The target is a CinA C-terminal domain-containing protein from Exobasidiomycetes.

Target sequence: MSTVGNIPQELLDRIVQGLKSLGDKTVAVGESSSGGLISAALLGVDGAGAWYKGGGVLYTKESRVSWAGWTEADLRNYRGPTDAVVSGLAESVAKQLGADYAVGESGIAGPHGIGRRLPAGFTCVAVSRPQGRAFTRVIRTGSEDRVQNMHRFALEGLTLLAEVLESDLKDAQGGARSKL

Starting binder: MVDFDPDERAAIAAYEAKNGPLSELTLELLGILYAGEGEPPTDEEIAEVAESARANPEEFENVF

Here is the predicted structure of the unmutated complex.
């Protein structure tokens, strides 16, 4: 068994099964400090072209202006890696690529943080959905190891994706029964 | 200091009176971290952000 970024195969299986079970849904990725590892892990799955719509490494402000629809107002209002920022990155790539779901990620892999409030190992992840609000999660690894943090951030983004897909599937099944 | 509350501006000004002016990057990072958060940063917190800005100026300027 071989996966990119040491992502558990079980996690990737959950994601693929969730996308299929929801009606062959698709996913896009707007990641930042994970460095492309979220996309790479998904693309390591044989047949990913059927459901992976694309992604970007939106690491710098320039890349977000050029590829994520950031405007001068977004730059002016930017408050660092927050729930709102990563939800916006996910929603932007989903919209541009016509994807049903998207993963957003922004954080600080290290070894240098920004004061005590944004330490190395801090990231925020988001999963946007075709219906309803995006889900977000803040992660603090406690590590200053840049590469270890990049891997951990990818794991956390994919974990949230799996959980959101499974939650939406449960709601769709419960909602269908309640309509009966 | 457009985004800072009066207490925050006062804390920054007091720090600068004792320690010299903060760089534009440091002020931007302080704005990101503290502006409108209700509690002004302490001298220690300001110094930590200034050190971060000094250690990695181009990284933080391009990313933040």
């Amino acid at each position: 068994m071989s996966t990119v970024g040491n992502i558990p195969q079980e996690l990737l299986d959950r994601i693929v099964q969730g996308l299929k079970s929801l009606g062959d849904k698709t996913v896009a990725v707007g990641e930042s400090s994970s460095g492309g590892l979220i996309s790479a892990a998904l693309l390591g799955v044989d047949g990913a072209g059927a459901w992976y719509k694309g992604g970007g490494v939106l690491y710098t402000k320039e890349s977000r202006v050029s590829w994520a629809g950031w405007t001068e107002a977004d730059l002016r209002n930017y408050r660092g890696p927050t729930d709102a920022v990563v939800s916006g990155l996910a929603e932007s790539v989903a919209k541009q690529l016509g994807a049903d779901y998207a993963v957003g990620e922004s954080g600080i892999a290290g070894p240098h943080g920004i004061g005590r409030r944004l330490p190395a190992g801090f990231t925020c992840v988001a999963v946007s959905r075709p219906q309803g609000r995006a889900f977000t999660r803040v992660i603090r690894t406690g590590s200053e190891d840049r590469v270890q943090n990049m891997h951990r951030f990818a794991l956390e983004g994919l974990t949230l994706l799996a959980e959101v897909l499974e939650s939406d599937l449960k709601d769709a099944q419960g909602g269908a029964r309640s309509k009966l | 200091m457009v985004d800072f509350d009066p207490d925050e501006r006062a804390a920054i000004a007091a720090y600068e009176a004792k320690n010299g002016p903060l760089s534009e990057l440091t002020l931007e990072l302080l704005g990101i971290l503290y502006a409108g958060e209700g509690e002004p940063p302490t001298d220690e917190e300001i110094a930590e952000v200034a050190e971060s800005a000094r250690a990695n100026p181009e990284e933080f300027e391009n990313v933040f």

All structures and binding outcomes here are computed predictions, not measurements.

## Trial 1

L33K+N56L sends computed binding sharply down. In the starting binder, L33 rests against target I114 and L118, and N56 against target H112. The variant cannot be placed reliably on the target. A charge beside two hydrophobic side chains is a plausible cause, but N56L could also contribute. The starting binder remains the working design.

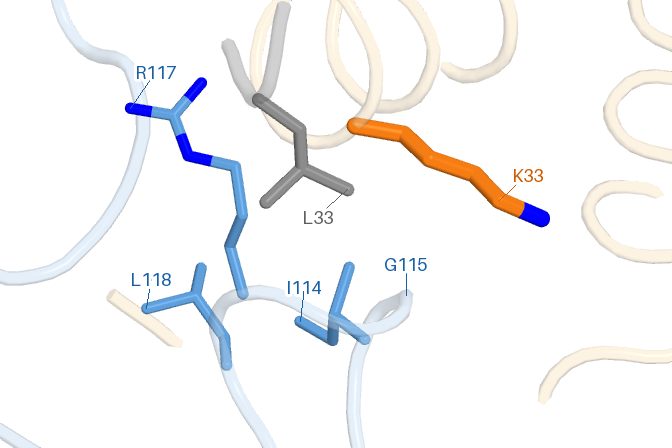
L33K near target I114, G115, R117 and L118, with the old side chain gray, the new one orange and the target's residues blue. Only one of the repeated predictions is pictured each time, with dashes for its possible hydrogen bonds; the text follows the consensus of the predictions, so the two can differ.

## Trial 2

With L33V, computed binding holds about level. The smaller valine keeps the contact with target I114 and the backbone hydrogen bond to target R117, and leans on R117 in place of L118. This helix 2 position seems to tolerate another aliphatic side chain, but without a gain L33 stays.

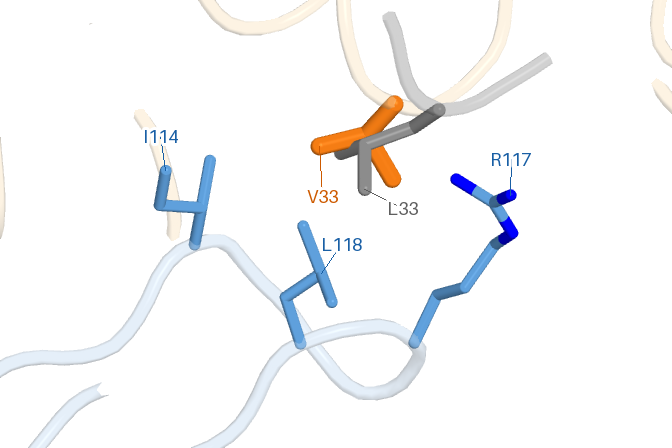
L33V with target I114, R117 and L118.

## Trial 3

L29M brings computed binding down. Binder L29 sits against target I114, which methionine only grazes, and contacts elsewhere with target R116, H112 and K61 disappear. Branched leucine may fit here better than the more flexible methionine, and L29 is retained.

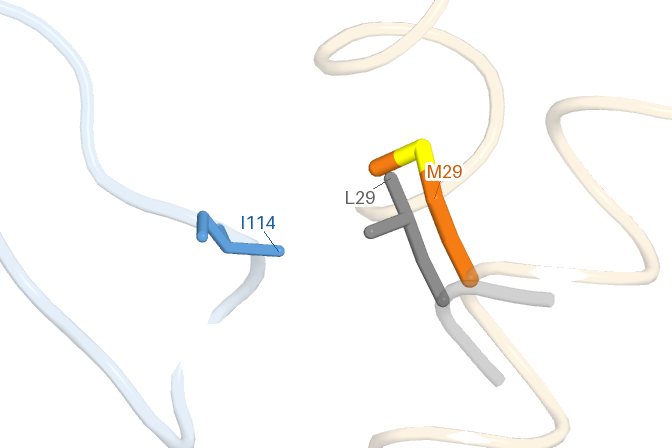
L29M beside target I114.

## Trial 4

After E44D+E48P+E59L, computed binding falls steeply. Binder E44 and E48 originally form salt bridges with target R116, while E59 hydrogen-bonds to target Y59. No dependable complex emerges for the variant. Proline may distort helix 3, and leucine cannot supply the hydrogen bond, but the effects are inseparable here. All three changes are dropped.

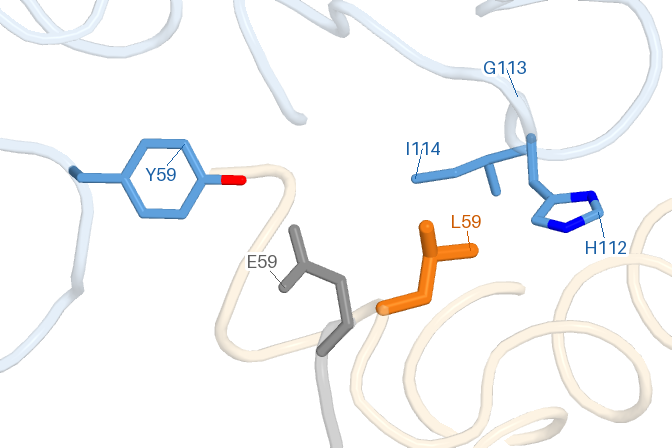
E59L with target Y59, H112, G113 and I114.

## Trial 5

G31E+Y34K+F64H takes computed binding far down. In the working design, G31 skims target R79, Y34 lies against target R117, and F64 nestles among target Y78, G80, P81, I108, I114 and L118. The variant's placement is uncertain. Lysine may repel the arginine, or histidine may be too polar for the largely hydrophobic pocket. None is kept.

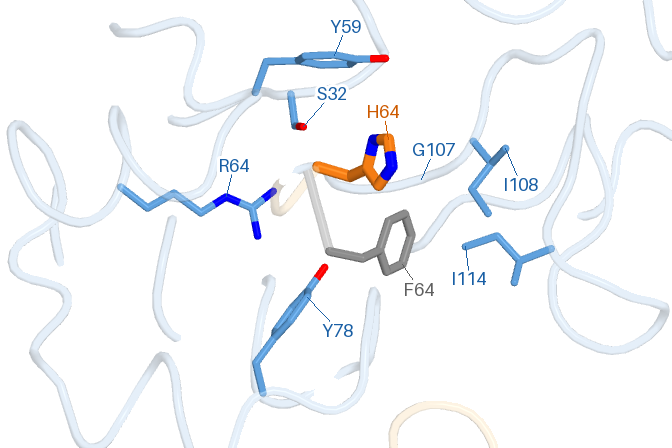
F64H, laid onto the earlier design's pose, with target S32, Y59, R64, Y78, G107, I108 and I114.

## Trial 6

With A35K, computed binding goes up. Binder A35, in the loop after helix 2, has no lasting target contact, whereas K35 makes a backbone hydrogen bond to target R79. Binder I32 gains one to R79 too, and E48 bonds to the backbone of target R116. Since lysine bonds through its backbone, the benefit may come from a shift in the loop's shape. A35K enters the working design.

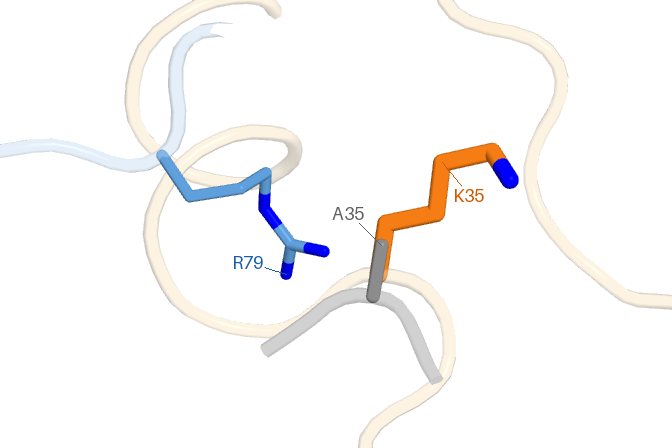
A35K beside target R79.

## Trial 7

Y34Q+S52T lowers computed binding greatly. Q34 hardly reaches target R117, where tyrosine rested. Binder S52 hydrogen-bonds to the backbone of target G113 and G115 and touches I114, but T52 merely brushes G113. The backbone bonds to target R79 also vanish. Threonine's extra methyl may crowd the target loop, though losing the aromatic ring could matter as much. Both are discarded.

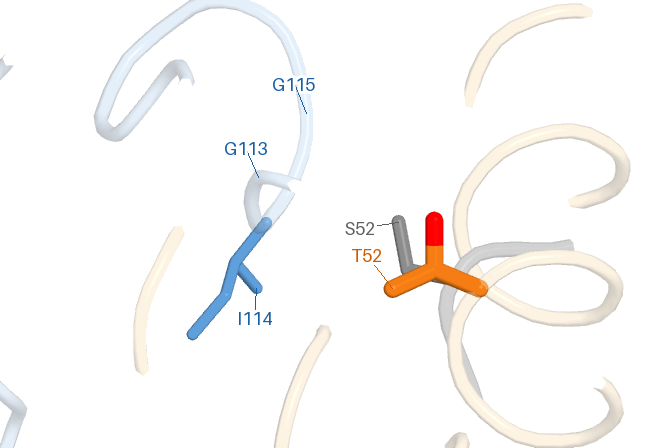
S52T with target G113, I114 and G115.

## Trial 8

For L29P+E44R+V63A, computed binding drops a long way. Beforehand, binder L29 contacts target I114, V63 contacts target Y59, and E44 only just reaches target R116. The new complex is too uncertain to read. Proline could break helix 2, arginine could repel R116, and alanine offers less packing surface. The working design is unchanged.

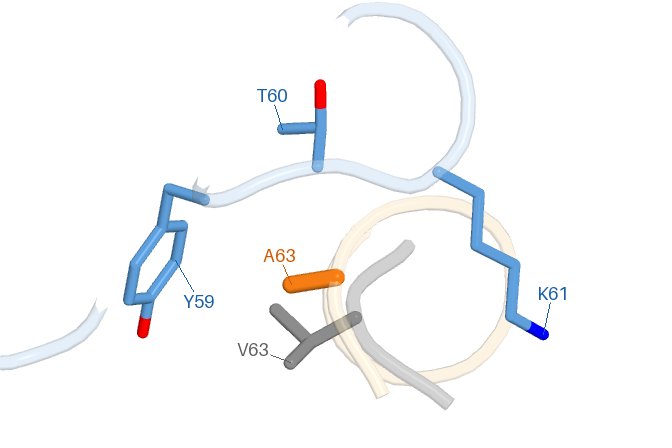
V63A with target Y59, T60 and K61.

## Trial 9

E45D moves computed binding down. Binder E45, in helix 3, lies against target R116, and the shorter aspartate forms a salt bridge with it. That looks favorable, so the contacts do not explain the decline. The change is not adopted.

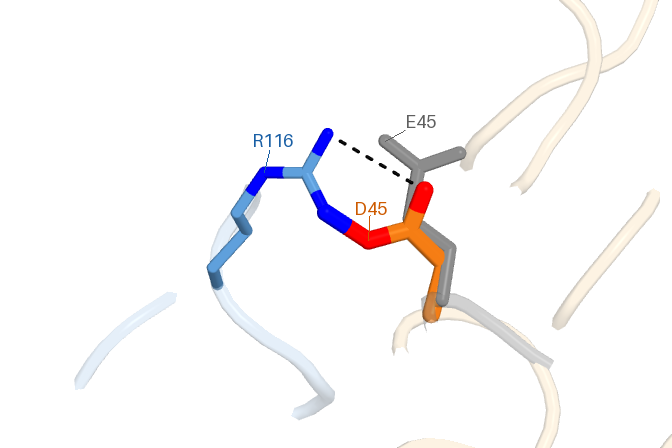
E45D beside target R116.

## Trial 10

V49I+P57K+N62R raises computed binding. Binder V49 scarcely meets target I114 and G115, while the larger isoleucine settles against I114. R62 keeps asparagine's backbone bond with target K61 and adds packing against target T60 and a salt bridge with target E62. Neither P57 nor K57 engages the target consistently.

Elsewhere, binder E59 gains a salt bridge with target R146, while E45 and E48 lose contacts with target R116. Fuller packing and complementary charge could explain the gain, though no single change can be credited. All three join the working design.

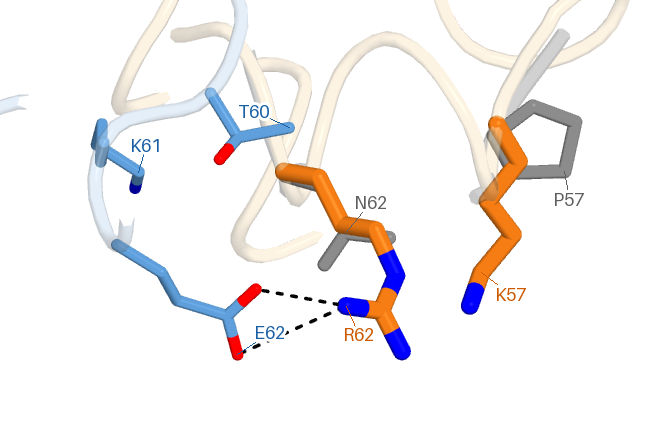
N62R and P57K with target T60, K61 and E62.

## Trial 11

With E37A+E59Q, computed binding goes down sharply. Alanine gives up binder E37's salt bridge with target R117. Glutamine, similar in size to E59 but uncharged, keeps neither its hydrogen bond to target Y59 nor its salt bridge with target R146. Binder S52 also releases target G113, I114 and G115. Either lost charge could contribute, and both glutamates stay.

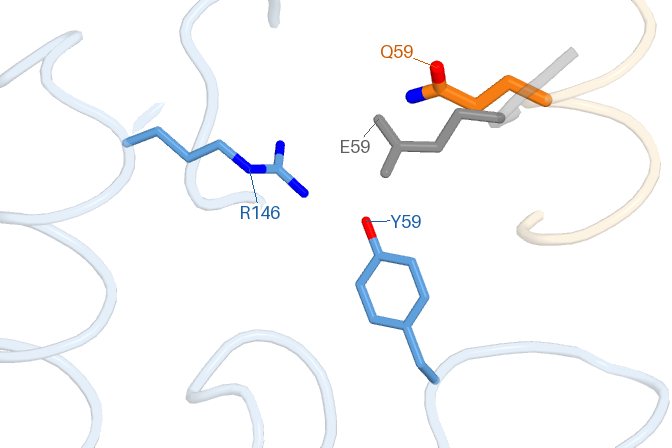
E59Q with target Y59 and R146.

## Trial 12

E37A+E39K+E45D leaves computed binding about the same. Binder position 37 again loses its bridge to target R117, and position 39 has no regular partner before or after. D45 pairs with target R116, while E48 gains contacts with target G115 and R116. Gains and losses may cancel, and the result points to E59Q as the likelier problem in trial 11. The working design stands.

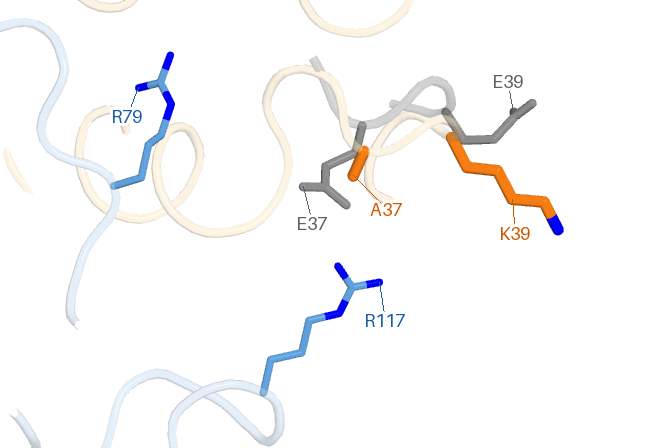
E37A and E39K with target R79 and R117.

## Trial 13

Y34F+F64Q drives computed binding far down. F34 still lies against target R117. Q64 hydrogen-bonds to target Y78 and touches I114, but gives up phenylalanine's packing against target Y78, G80, P81 and I108. An underfilled pocket seems the likelier cause, although the changes are not separated. Neither is carried forward.

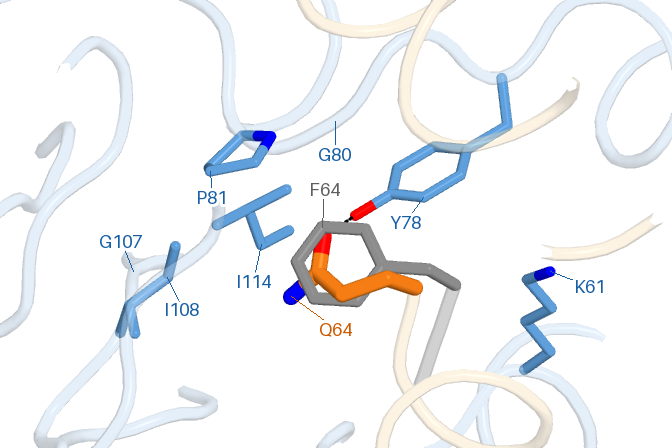
F64Q with target K61, Y78, G80, P81, G107, I108 and I114.

## Trial 14

After E39K+E45D, computed binding rises. Binder E45 has no stable contact in the working design, whereas D45 bridges to target R116, and E48 again engages target G115 and R116. Position 39 remains without a partner. Both changes are kept.

Trial 12 differs only by E37A, suggesting that E37's bridge to target R117 is useful. E45D alone lowers computed binding in trial 9, so this gain may depend on E39K or on the changes from trial 10.

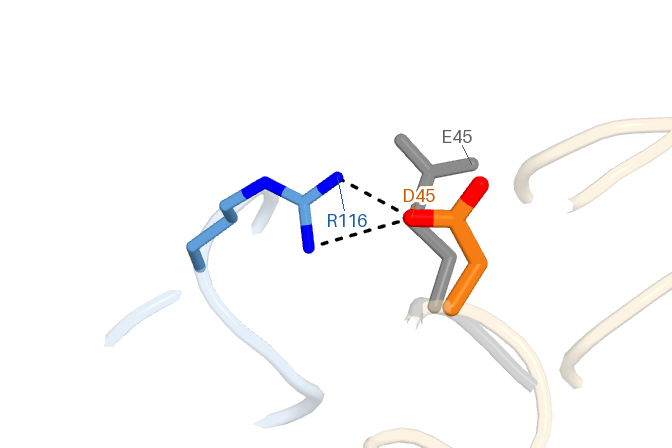
E45D with target R116.

## Trial 15

D45V+F60Y pushes computed binding steeply down. Valine cannot keep the salt bridge with target R116. Binder F60 lies against target H112, G113 and I114, while Y60 hydrogen-bonds to the G113 backbone and packs only against I114. Binder I32 and L33 also lose contacts. The missing charge, the added hydroxyl or both may be responsible, and the pair is set aside.

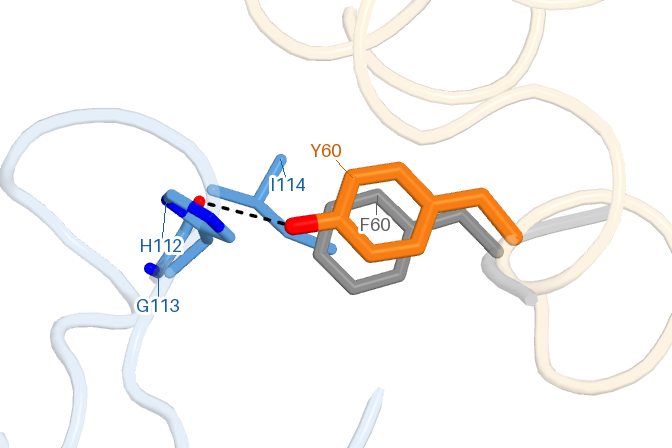
F60Y with target H112, G113 and I114.

## Trial 16

With E59A, computed binding goes far down. Alanine loses the hydrogen bond to target Y59 and the salt bridge with target R146. Binder S52 also slips from target G113 and I114, and A55 from target H112. This single change suggests that the helix 4 glutamate steadies the neighboring interface as well as making its own bonds. E59 stays.

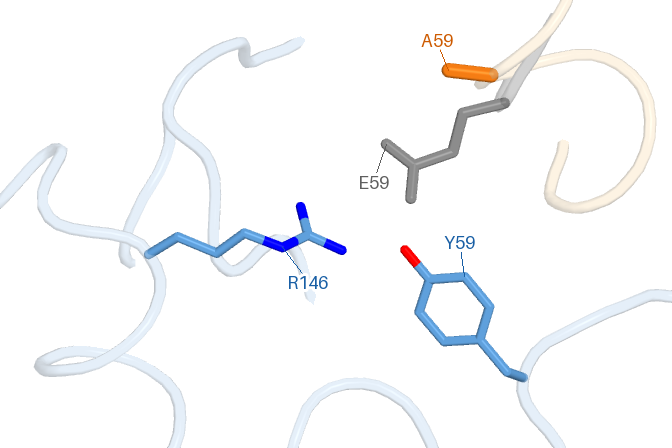
E59A with target Y59 and R146.

## Final design

The best design comes from trial 14 and carries A35K+E39K+E45D+V49I+P57K+N62R. Its computed binding is far above that of the start, and its interface is predicted with confidence.

Final binder: MVDFDPDERAAIAAYEAKNGPLSELTLELLGILYKGEGKPPTDEDIAEIAESARANKEEFERVF

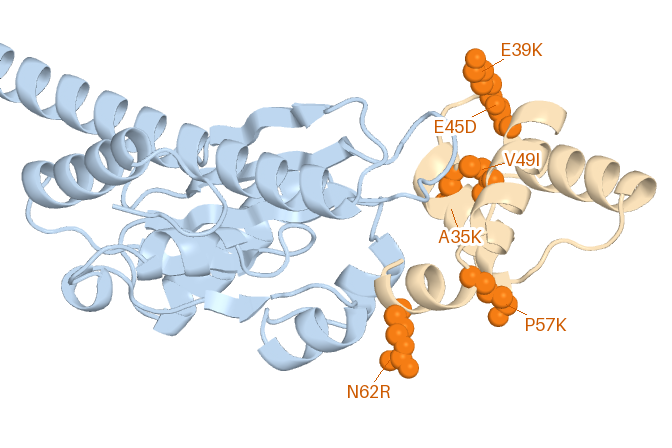
The whole final complex, with the target pale blue, the binder pale orange and side chains that differ from the start as orange spheres.

## What the predictions favor

The predictions favor hydrophobic packing around target I114, supplied by binder L29, I49, F60 and F64, with F64 also reaching target Y78, P81 and I108. Leucine is preferred to methionine at binder position 29, while position 33 accepts leucine or valine. A small serine at 52 bonds to the target backbone on either side of I114.

Around this core, the favored binder matches the target's charges. Binder E59, facing target Y59 and R146, has the clearest support. Binder E37 pairs with target R117, binder D45 and E48 with target R116, and binder R62 with target E62, although the value of D45 appears to depend on context. Binder G31, I32 and K35 hold target R79 through backbone bonds.

The predictions argue against removing the carboxylate at binder position 59. Combined changes also suggest, less certainly, avoiding polar replacements for F64 or Y34, lysine at 33, threonine at 52, tyrosine at 60, and proline within helices 2 and 3.